# Reading an antibody interface on YjiE

An arginine on one helix, long and positively charged, marked this site on YjiE, an HTH-type transcriptional regulator from Pseudomonadota. The binder was an antibody Fv. All structures were computed, and every verdict on binding came from a prediction rather than a measurement.

Target: MNFSWLDDFLALDSTGNFSRAAEMRHMTQPAFGRRIKSLEEWIGTELFDRSTHPIRLTVAGEWFRTTATELLEQIAKVPGEARRIAQATSSSLPFAATHALSFTFLPGWLQKFDALTTGGT

Starting design: VH: EVQLVESGGGLVQPGGSLRLSCAASGFTSSLDSIHWVRQAPGKGLEWVASIYPGDGDTYYADSVKGRFTISADTSKNTAYLQMNSLRAEDTAVYYCARYHLTVSSYQIKIDGYWGQGTLVTVSS VL: DIQMTQSPSSLSASVGDRVTITCRASQSIGLYVAWYQQKPGKAPKLLIYSASSLRSGVPSRFSGSRSGTDFTLTISSLQPEDFATYYCQQNFIGGGLGTFGQGTKVEIK

The two are predicted to dock like this:
Amino acid sequence: MNFSWLDDFLALDSTGNFSRAAEMRHMTQPAFGRRIKSLEEWIGTELFDRSTHPIRLTVAGEWFRTTATELLEQIAKVPGEARRIAQATSSSLPFAATHALSFTFLPGWLQKFDALTTGGT
Amino acid sequence: EVQLVESGGGLVQPGGSLRLSCAASGFTSSLDSIHWVRQAPGKGLEWVASIYPGDGDTYYADSVKGRFTISADTSKNTAYLQMNSLRAEDTAVYYCARYHLTVSSYQIKIDGYWGQGTLVTVSS
Amino acid sequence: DIQMTQSPSSLSASVGDRVTITCRASQSIGLYVAWYQQKPGKAPKLLIYSASSLRSGVPSRFSGSRSGTDFTLTISSLQPEDFATYYCQQNFIGGGLGTFGQGTKVEIK
Repeated sequence: MNFSWLDDFLALDSTGNFSRAAEMRHMTQPAFGRRIKSLEEWIGTELFDRSTHPIRLTVAGEWFRTTATELLEQIAKVPGEARRIAQATSSSLPFAATHALSFTFLPGWLQKFDALTTGGT
Repeated sequence: EVQLVESGGGLVQPGGSLRLSCAASGFTSSLDSIHWVRQAPGKGLEWVASIYPGDGDTYYADSVKGRFTISADTSKNTAYLQMNSLRAEDTAVYYCARYHLTVSSYQIKIDGYWGQGTLVTVSS
Repeated sequence: DIQMTQSPSSLSASVGDRVTITCRASQSIGLYVAWYQQKPGKAPKLLIYSASSLRSGVPSRFSGSRSGTDFTLTISSLQPEDFATYYCQQNFIGGGLGTFGQGTKVEIK
């Protein structure tokens, strides 16, 4: 999936102006306008109210901004979560975090598990 | 990193004129916006005027339309506020603000820079 | 120009308290509200833009929200350094005019 349209969306949201947003995105205004329209067609509704000056989000656009931010945050977690799952399947869990983080972040069940496998350390 | 320095404040009689300057140092962009915001002694913030130097769009608060003119000289990285027909109620500290926006990696980054302010006193 | 009506004009609170400041726009302005902190003798500092987006480097105890034309700044656990005056603004991000509310002075007991 090409996410460059999300940066296009944010450029228009933050500027309220197709000309400035297009310049920010390093393209012509007609090319930028087509990219925004394509995003709106993919979503199935208008995200921007073009009748206002400055250009503003529609209600759907406000929802999209929030939803896109949440989705990107979840996608950003994927590499770290995959690595944590791979490390958790080994017979030993690395305690590479500082001891302070171990006591504040590790749940009590992990400490009990380690005691059972190591003979009560 | 951008530093802003306002200058040109002072004492002026009602009906007089004054020109404020806002000089920027450091990296600037044609997409930046520049704003004048004033604060009367003991009072709140009041937006005065804005300019987008790259395309020259200007905006004015109703209280100053027709009397104040915002402009920019991009070759000097300097914005100006020409204040004419000054009134006692124009007495304030005048701040210059410059906002730089970028969008990348699905996030808006905002760098907002403010000067120290320059005092304008309109008194007979 | 749009009017931004901010309340309260002042409040007193203790360290650790949850503080809420509200701002009402005179007409629909979408998400385009900023919140500023100003300490005496200093220029304002941007905290929040687009109603709820926290500027980088601003502590997470600050948050913003919107319900229609009503906007709220919340400080979840007040700290001594949060003594300041707070302003809402119809912000220029998203193309607003930059109109400010009247301000709210927050005093630490």

Numbering runs sequentially along each chain. Binder residues are labelled heavy or light, and unlabelled residues belong to the target. Each candidate was compared with the working design, the best so far.

## Candidate 1

Heavy Q107G + I108L + K109R with light G30S left the predicted hold on the target looser. Heavy Ile108, in CDR-H3, had packed against Leu10 and Ser14, while the others made little or no contact. No reliable pose emerged to explain the decline.

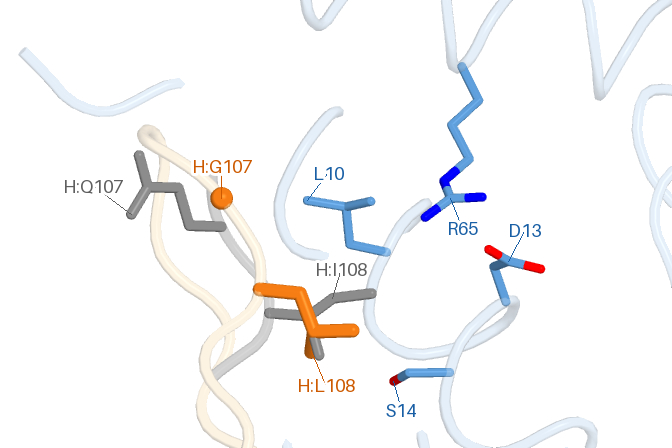
Heavy I108L and Q107G near Leu10, Asp13 and Ser14, with old side chains gray, new ones orange and target residues blue. Here and below, any dashes link polar atoms that lie close in one sampled model; a bond that most other predictions lack is treated as absent in the text.

## Candidate 2

Light S53W + G94H was classed as neutral for predicted affinity. Light Trp53 and Ser50 both reached Arg65, but light His94 merely packed on Ser14, where glycine had made a backbone hydrogen bond. Gains and losses may have cancelled, and the starting design stayed.

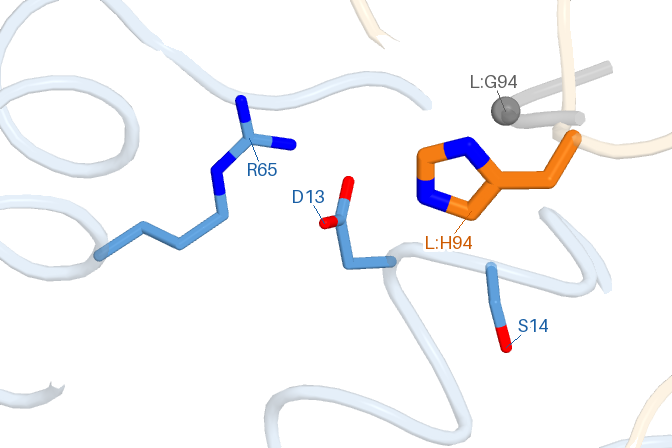
Light G94H near Asp13 and Ser14, with the old binder laid onto the new pose.

## Candidate 3

For predicted binding, heavy Y52A + light Y32Q was strongly detrimental. Heavy Tyr52 had lain against Arg20, and light Tyr32 had hydrogen-bonded to Asp13. The new pose was uncertain, and losing either ring could have mattered.

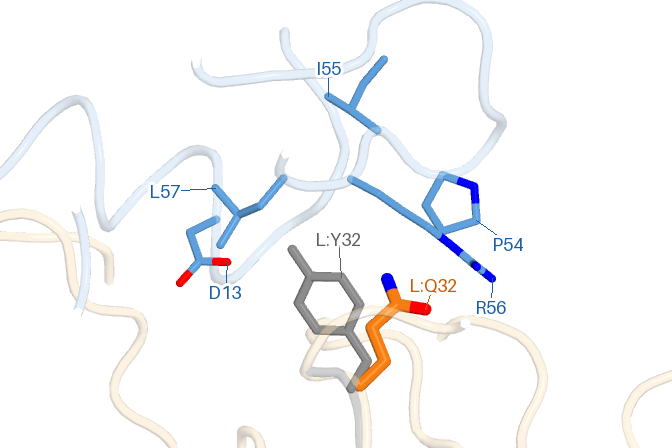
Light Y32Q near Asp13, overlaid on the earlier pose.

## Candidate 4

Heavy L101E + Q107N with light S50G + S53D shifted predicted binding sharply for the worse. Only heavy Leu101 had made firm contact, against Ser14 and Met24. Burying a charge there would plausibly be costly, though no dependable pose showed this.

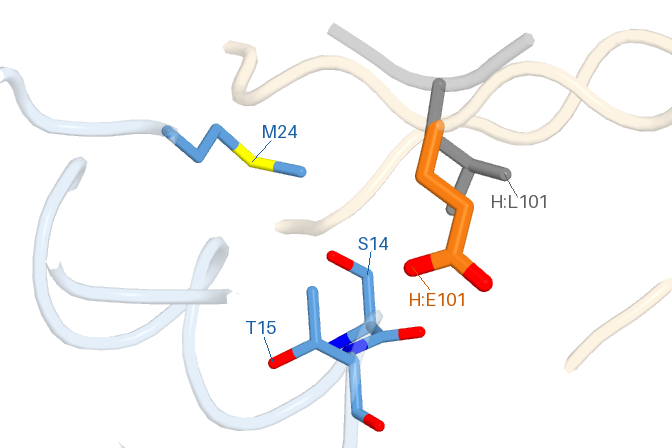
Heavy L101E near Ser14 and Met24, overlaid on the earlier pose.

## Candidate 5

With heavy Y52T + D55N and light Y49L + G96N, the modelled interaction was badly undermined. The light positions had no steady contact, but heavy Tyr52 packed on Arg20 and heavy Asp55 formed a salt bridge with it. Removing both ring and charge probably hurt, although the pose was unresolved.

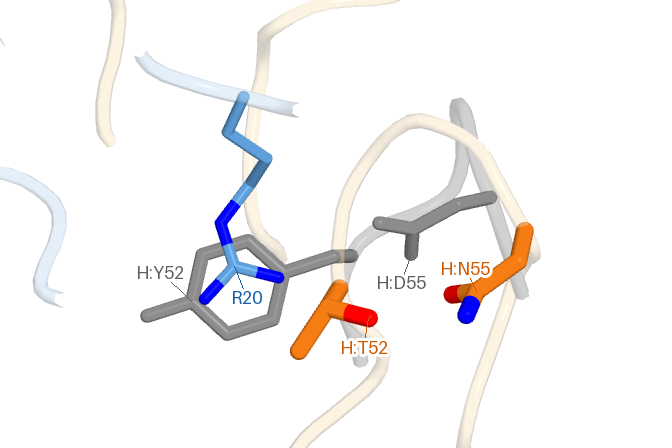
Heavy D55N and Y52T near Arg20, overlaid on the earlier pose.

## Candidate 6

Heavy S104R + S105N + Y106N with light S28E left the predicted grip much looser, with no trustworthy pose. The serines had only brushed the target, whereas heavy Tyr106 had packed against Phe3, Leu6, Asp7 and Leu72. A small polar asparagine would probably cover that largely hydrophobic patch poorly.

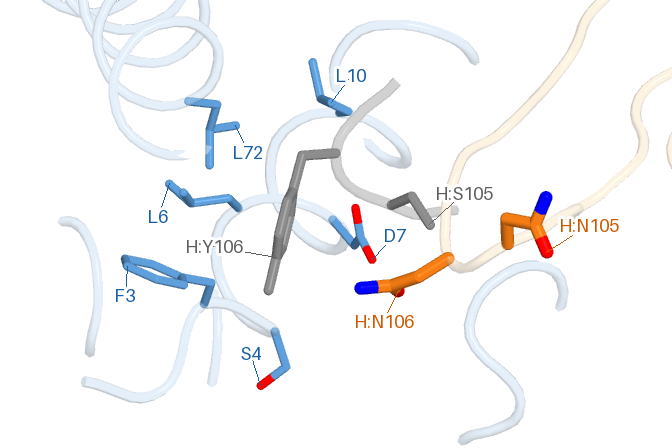
Heavy Y106N and S105N near Phe3, Leu6 and Asp7, overlaid on the earlier pose.

## Candidate 7

Heavy S30G + D57P with light I29L + L31R was predicted to reduce affinity. The heavy substitutions removed the groups that had hydrogen-bonded to Glu23 and paired with Arg20, respectively. Either loss might explain the result, but the placement was uncertain.

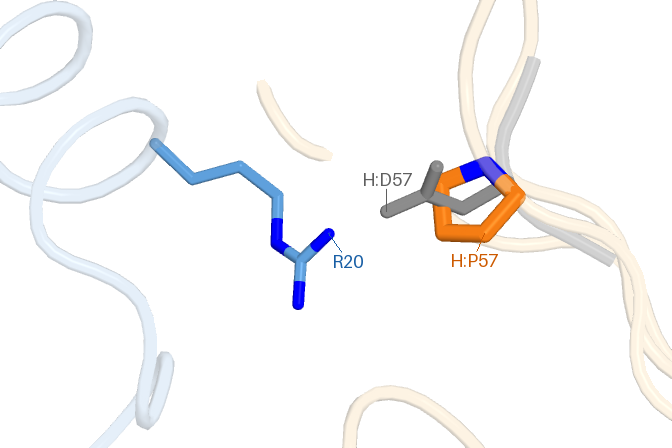
Heavy D57P near Arg20, overlaid on the earlier pose.

## Candidate 8

As far as predicted binding went, light S50L + S53A was neutral. Neither CDR-L2 serine had made steady contact, and afterwards light Leu50 only grazed Arg65. New contacts elsewhere, with Asn17, Arg20 and Arg56, brought no clear benefit, so the pair was not kept.

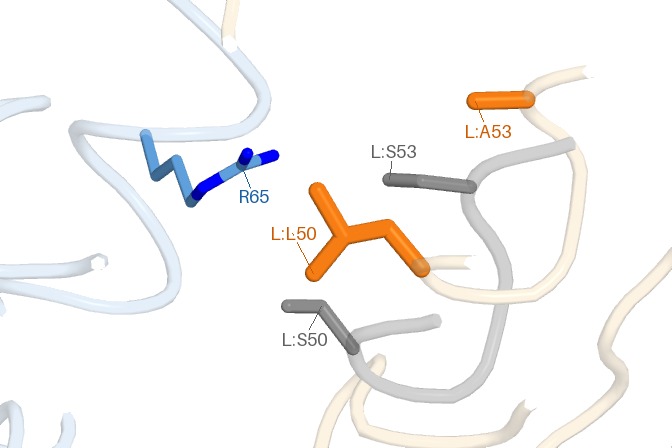
Light S50L and S53A near Arg65.

## Candidate 9

Placed in the working design, heavy S105A + light Y32F shifted predicted binding very unfavorably. Heavy Ser105 had only skimmed Asp7. Phenylalanine kept the ring of light Tyr32 but lacked its hydroxyl, possibly leaving a nonpolar ring against Asp13. No convincing pose was available to check this.

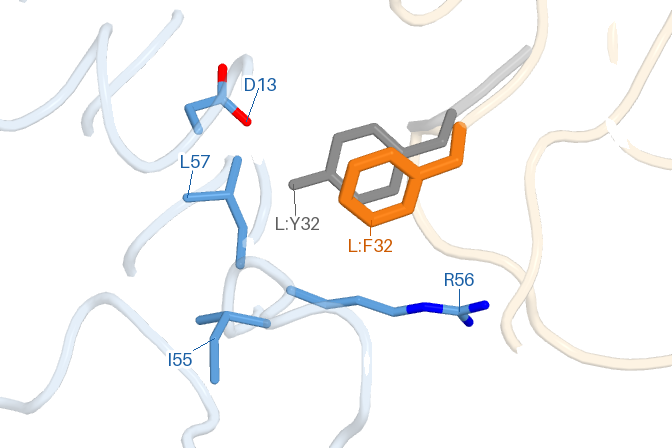
Light Y32F near Asp13, overlaid on the earlier pose.

## Candidate 10

Heavy Y106W + Q107R with light L31G + G95D undermined the modelled interaction. Only heavy Tyr106 had been closely engaged. Tryptophan may have been too bulky for its place by Leu6 and Leu72, but an uncertain pose and the accompanying substitutions left that open.

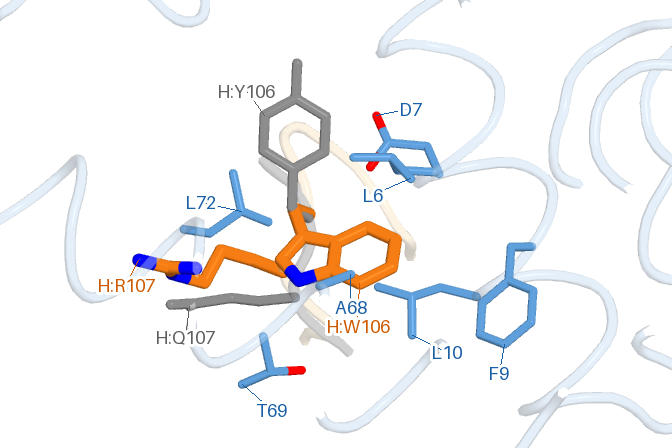
Heavy Y106W and Q107R near Leu6, Asp7, Leu10 and Leu72.

## Candidate 11

Heavy L31W + Y52D loosened the predicted hold greatly, leaving no credible pose. Heavy Leu31 had fitted against Arg20, Glu23 and Met24, where tryptophan may have been crowded. Aspartate offered Arg20 an opposite charge, but none of tyrosine's flat packing surface.

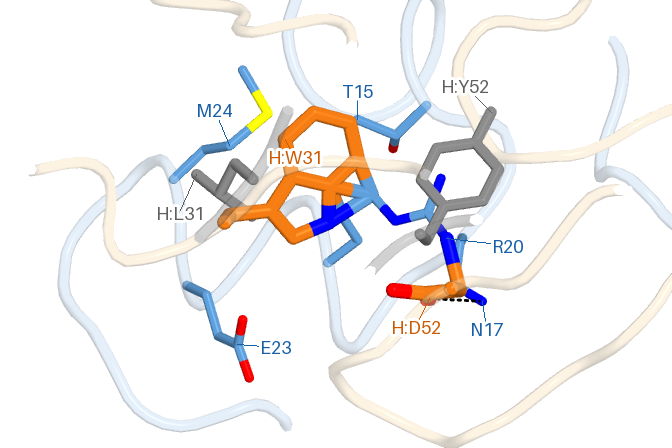
Heavy L31W and Y52D near Arg20, Glu23 and Met24.

## Candidate 12

Heavy L31F + Y106E was classed as strongly affinity-reducing in the prediction. Heavy position 31 again grew larger, while glutamate risked repelling Asp7 and uncovering the hydrophobic patch. With the pose in doubt, these effects could not be separated.

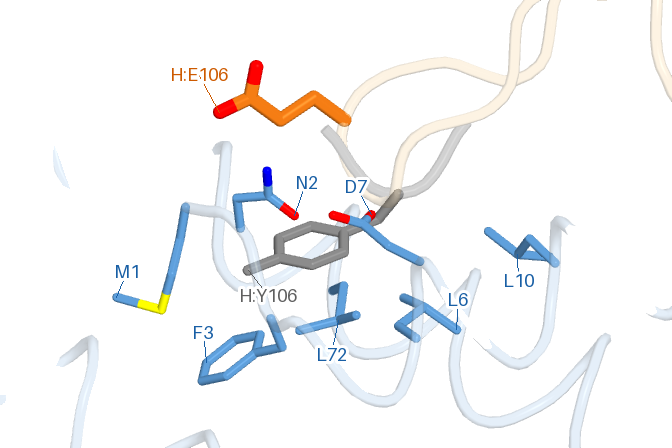
Heavy Y106E near Phe3, Leu6, Asp7 and Leu72.

## Candidate 13

For computed binding, heavy Y52E + light Y32F was highly detrimental. The ring against Arg20 and the hydroxyl facing Asp13 were both gone, and no firm pose formed. Every replacement of heavy Tyr52 had fared badly, though none was tested alone.

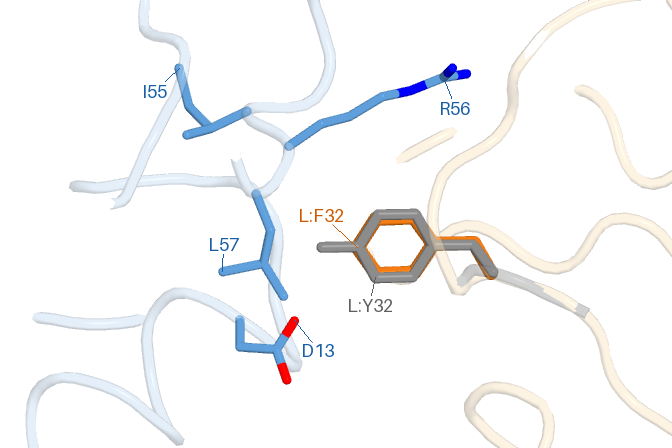
Light Y32F beside Asp13 and Arg56, overlaid on the earlier pose.

## Candidate 14

Heavy Q107R + light S50W moved predicted binding far in the unfavorable direction. Heavy Gln107 had only grazed Asp7 and Leu10, and light Ser50 had no steady partner, so lost contacts explained little. Added bulk may have interfered, but the pose was unreliable.

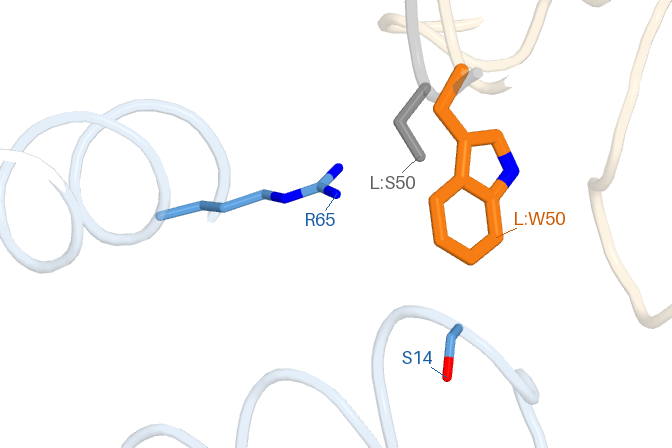
Light S50W near Ser14 and Arg65.

## Candidate 15

With heavy S105A + light Y32M, the predicted interaction was reinforced, and this became the working design. Heavy Ala105 still brushed Asp7. Light Met32 gave up the Asp13 hydrogen bond and only grazed Ser14, which lost contacts with heavy Leu101 and light Ile93 and Gly94. Meanwhile heavy Tyr59 gained a hydrogen bond to Arg20, and light Ser28 bonded to Arg65 and Thr66.

Candidate 9 differed only in having phenylalanine at light position 32, so methionine accounted for the gap between them. Tyrosine's hydrogen bond was evidently dispensable. Perhaps a flexible, nonpolar side chain let the binder settle differently.

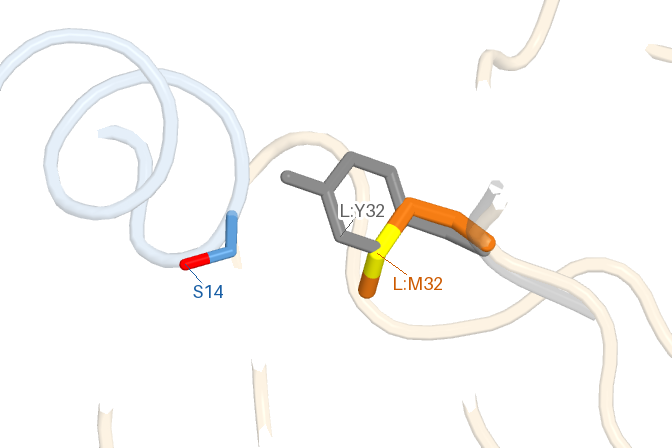
Light Y32M near Ser14, with the old binder laid onto the new pose.

## Candidate 16

Light S52Y + G94Y tightened the predicted hold and was carried forward. Light position 52, previously without a steady partner, now packed against Glu73 and hydrogen-bonded to it. Light Tyr94 kept the backbone bond to Asp13 that glycine made in the working design, packed on Pro54, Arg56 and Leu57, and bonded to the Leu57 backbone. Both tyrosines offered a ring and a hydroxyl, so either could have driven the gain.

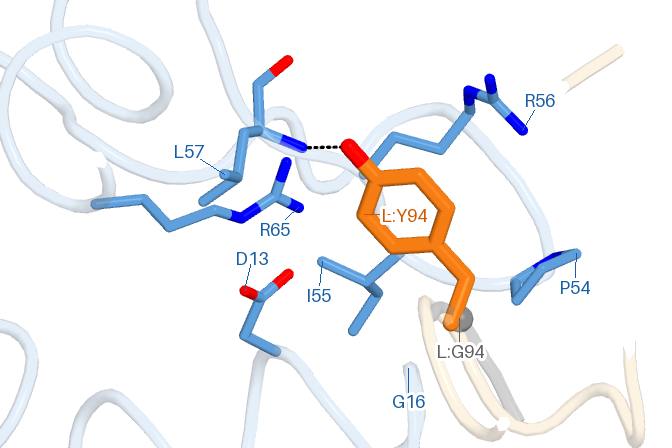
Light G94Y near Asp13, Pro54, Arg56 and Leu57.

## Candidate 17

Heavy L31N + I108L + K109R with light G96Q was predicted to enhance affinity and was kept. Heavy Asn31 retained packing on Arg20 and Met24, lost it on Glu23, and added a hydrogen bond to the Arg20 backbone. Heavy Leu108 kept Ser14 but lost Leu10, heavy Arg109 stayed unengaged, and light Gln96 brushed Pro54. Elsewhere, heavy Val103 reached Arg25, while heavy Tyr106 lost a bond to the Phe3 backbone.

The asparagine's bond was a plausible contributor, but was not isolated. Heavy I108L + K109R had also appeared in candidate 1, so their presence alone did not decide the outcome.

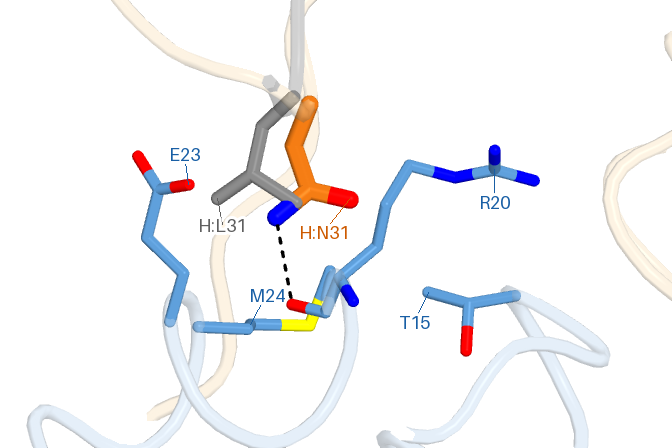
Heavy L31N near Arg20, Glu23 and Met24.

## What the target wanted

Candidate 17, accumulating the substitutions of candidates 15 and 16, was the best design, with a confidently modelled interface and far better predicted binding than the start.

Final design: VH: EVQLVESGGGLVQPGGSLRLSCAASGFTSSNDSIHWVRQAPGKGLEWVASIYPGDGDTYYADSVKGRFTISADTSKNTAYLQMNSLRAEDTAVYYCARYHLTVSAYQLRIDGYWGQGTLVTVSS VL: DIQMTQSPSSLSASVGDRVTITCRASQSIGLMVAWYQQKPGKAPKLLIYSAYSLRSGVPSRFSGSRSGTDFTLTISSLQPEDFATYYCQQNFIYGQLGTFGQGTKVEIK

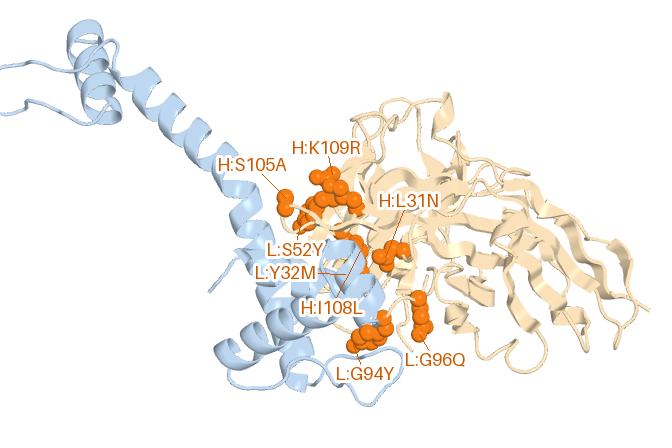
The final complex, with target pale blue, binder pale orange and changed side chains as orange spheres.

The predictions favored surrounding Arg20 with the ring of heavy Tyr52, the charges of heavy Asp55 and Asp57, and hydrogen bonds from heavy Asn31 and Tyr59, while heavy Ser30 bonded to Glu23. In CDR-H3, they favored nonpolar heavy Leu101 and Val103 against Met24, and heavy Tyr106 on the Phe3, Leu6 and Leu72 patch. On the light chain, they favored methionine at 32 and tyrosines at 52 and 94, reaching Glu73 and the Pro54 to Leu57 loop.

They disfavored designs that replaced heavy Tyr52 or Tyr106, removed the acids facing Arg20, charged heavy position 101, or put large rings at heavy position 31 or phenylalanine at light position 32. Because substitutions always came in groups, these warnings apply most firmly to the combinations tested.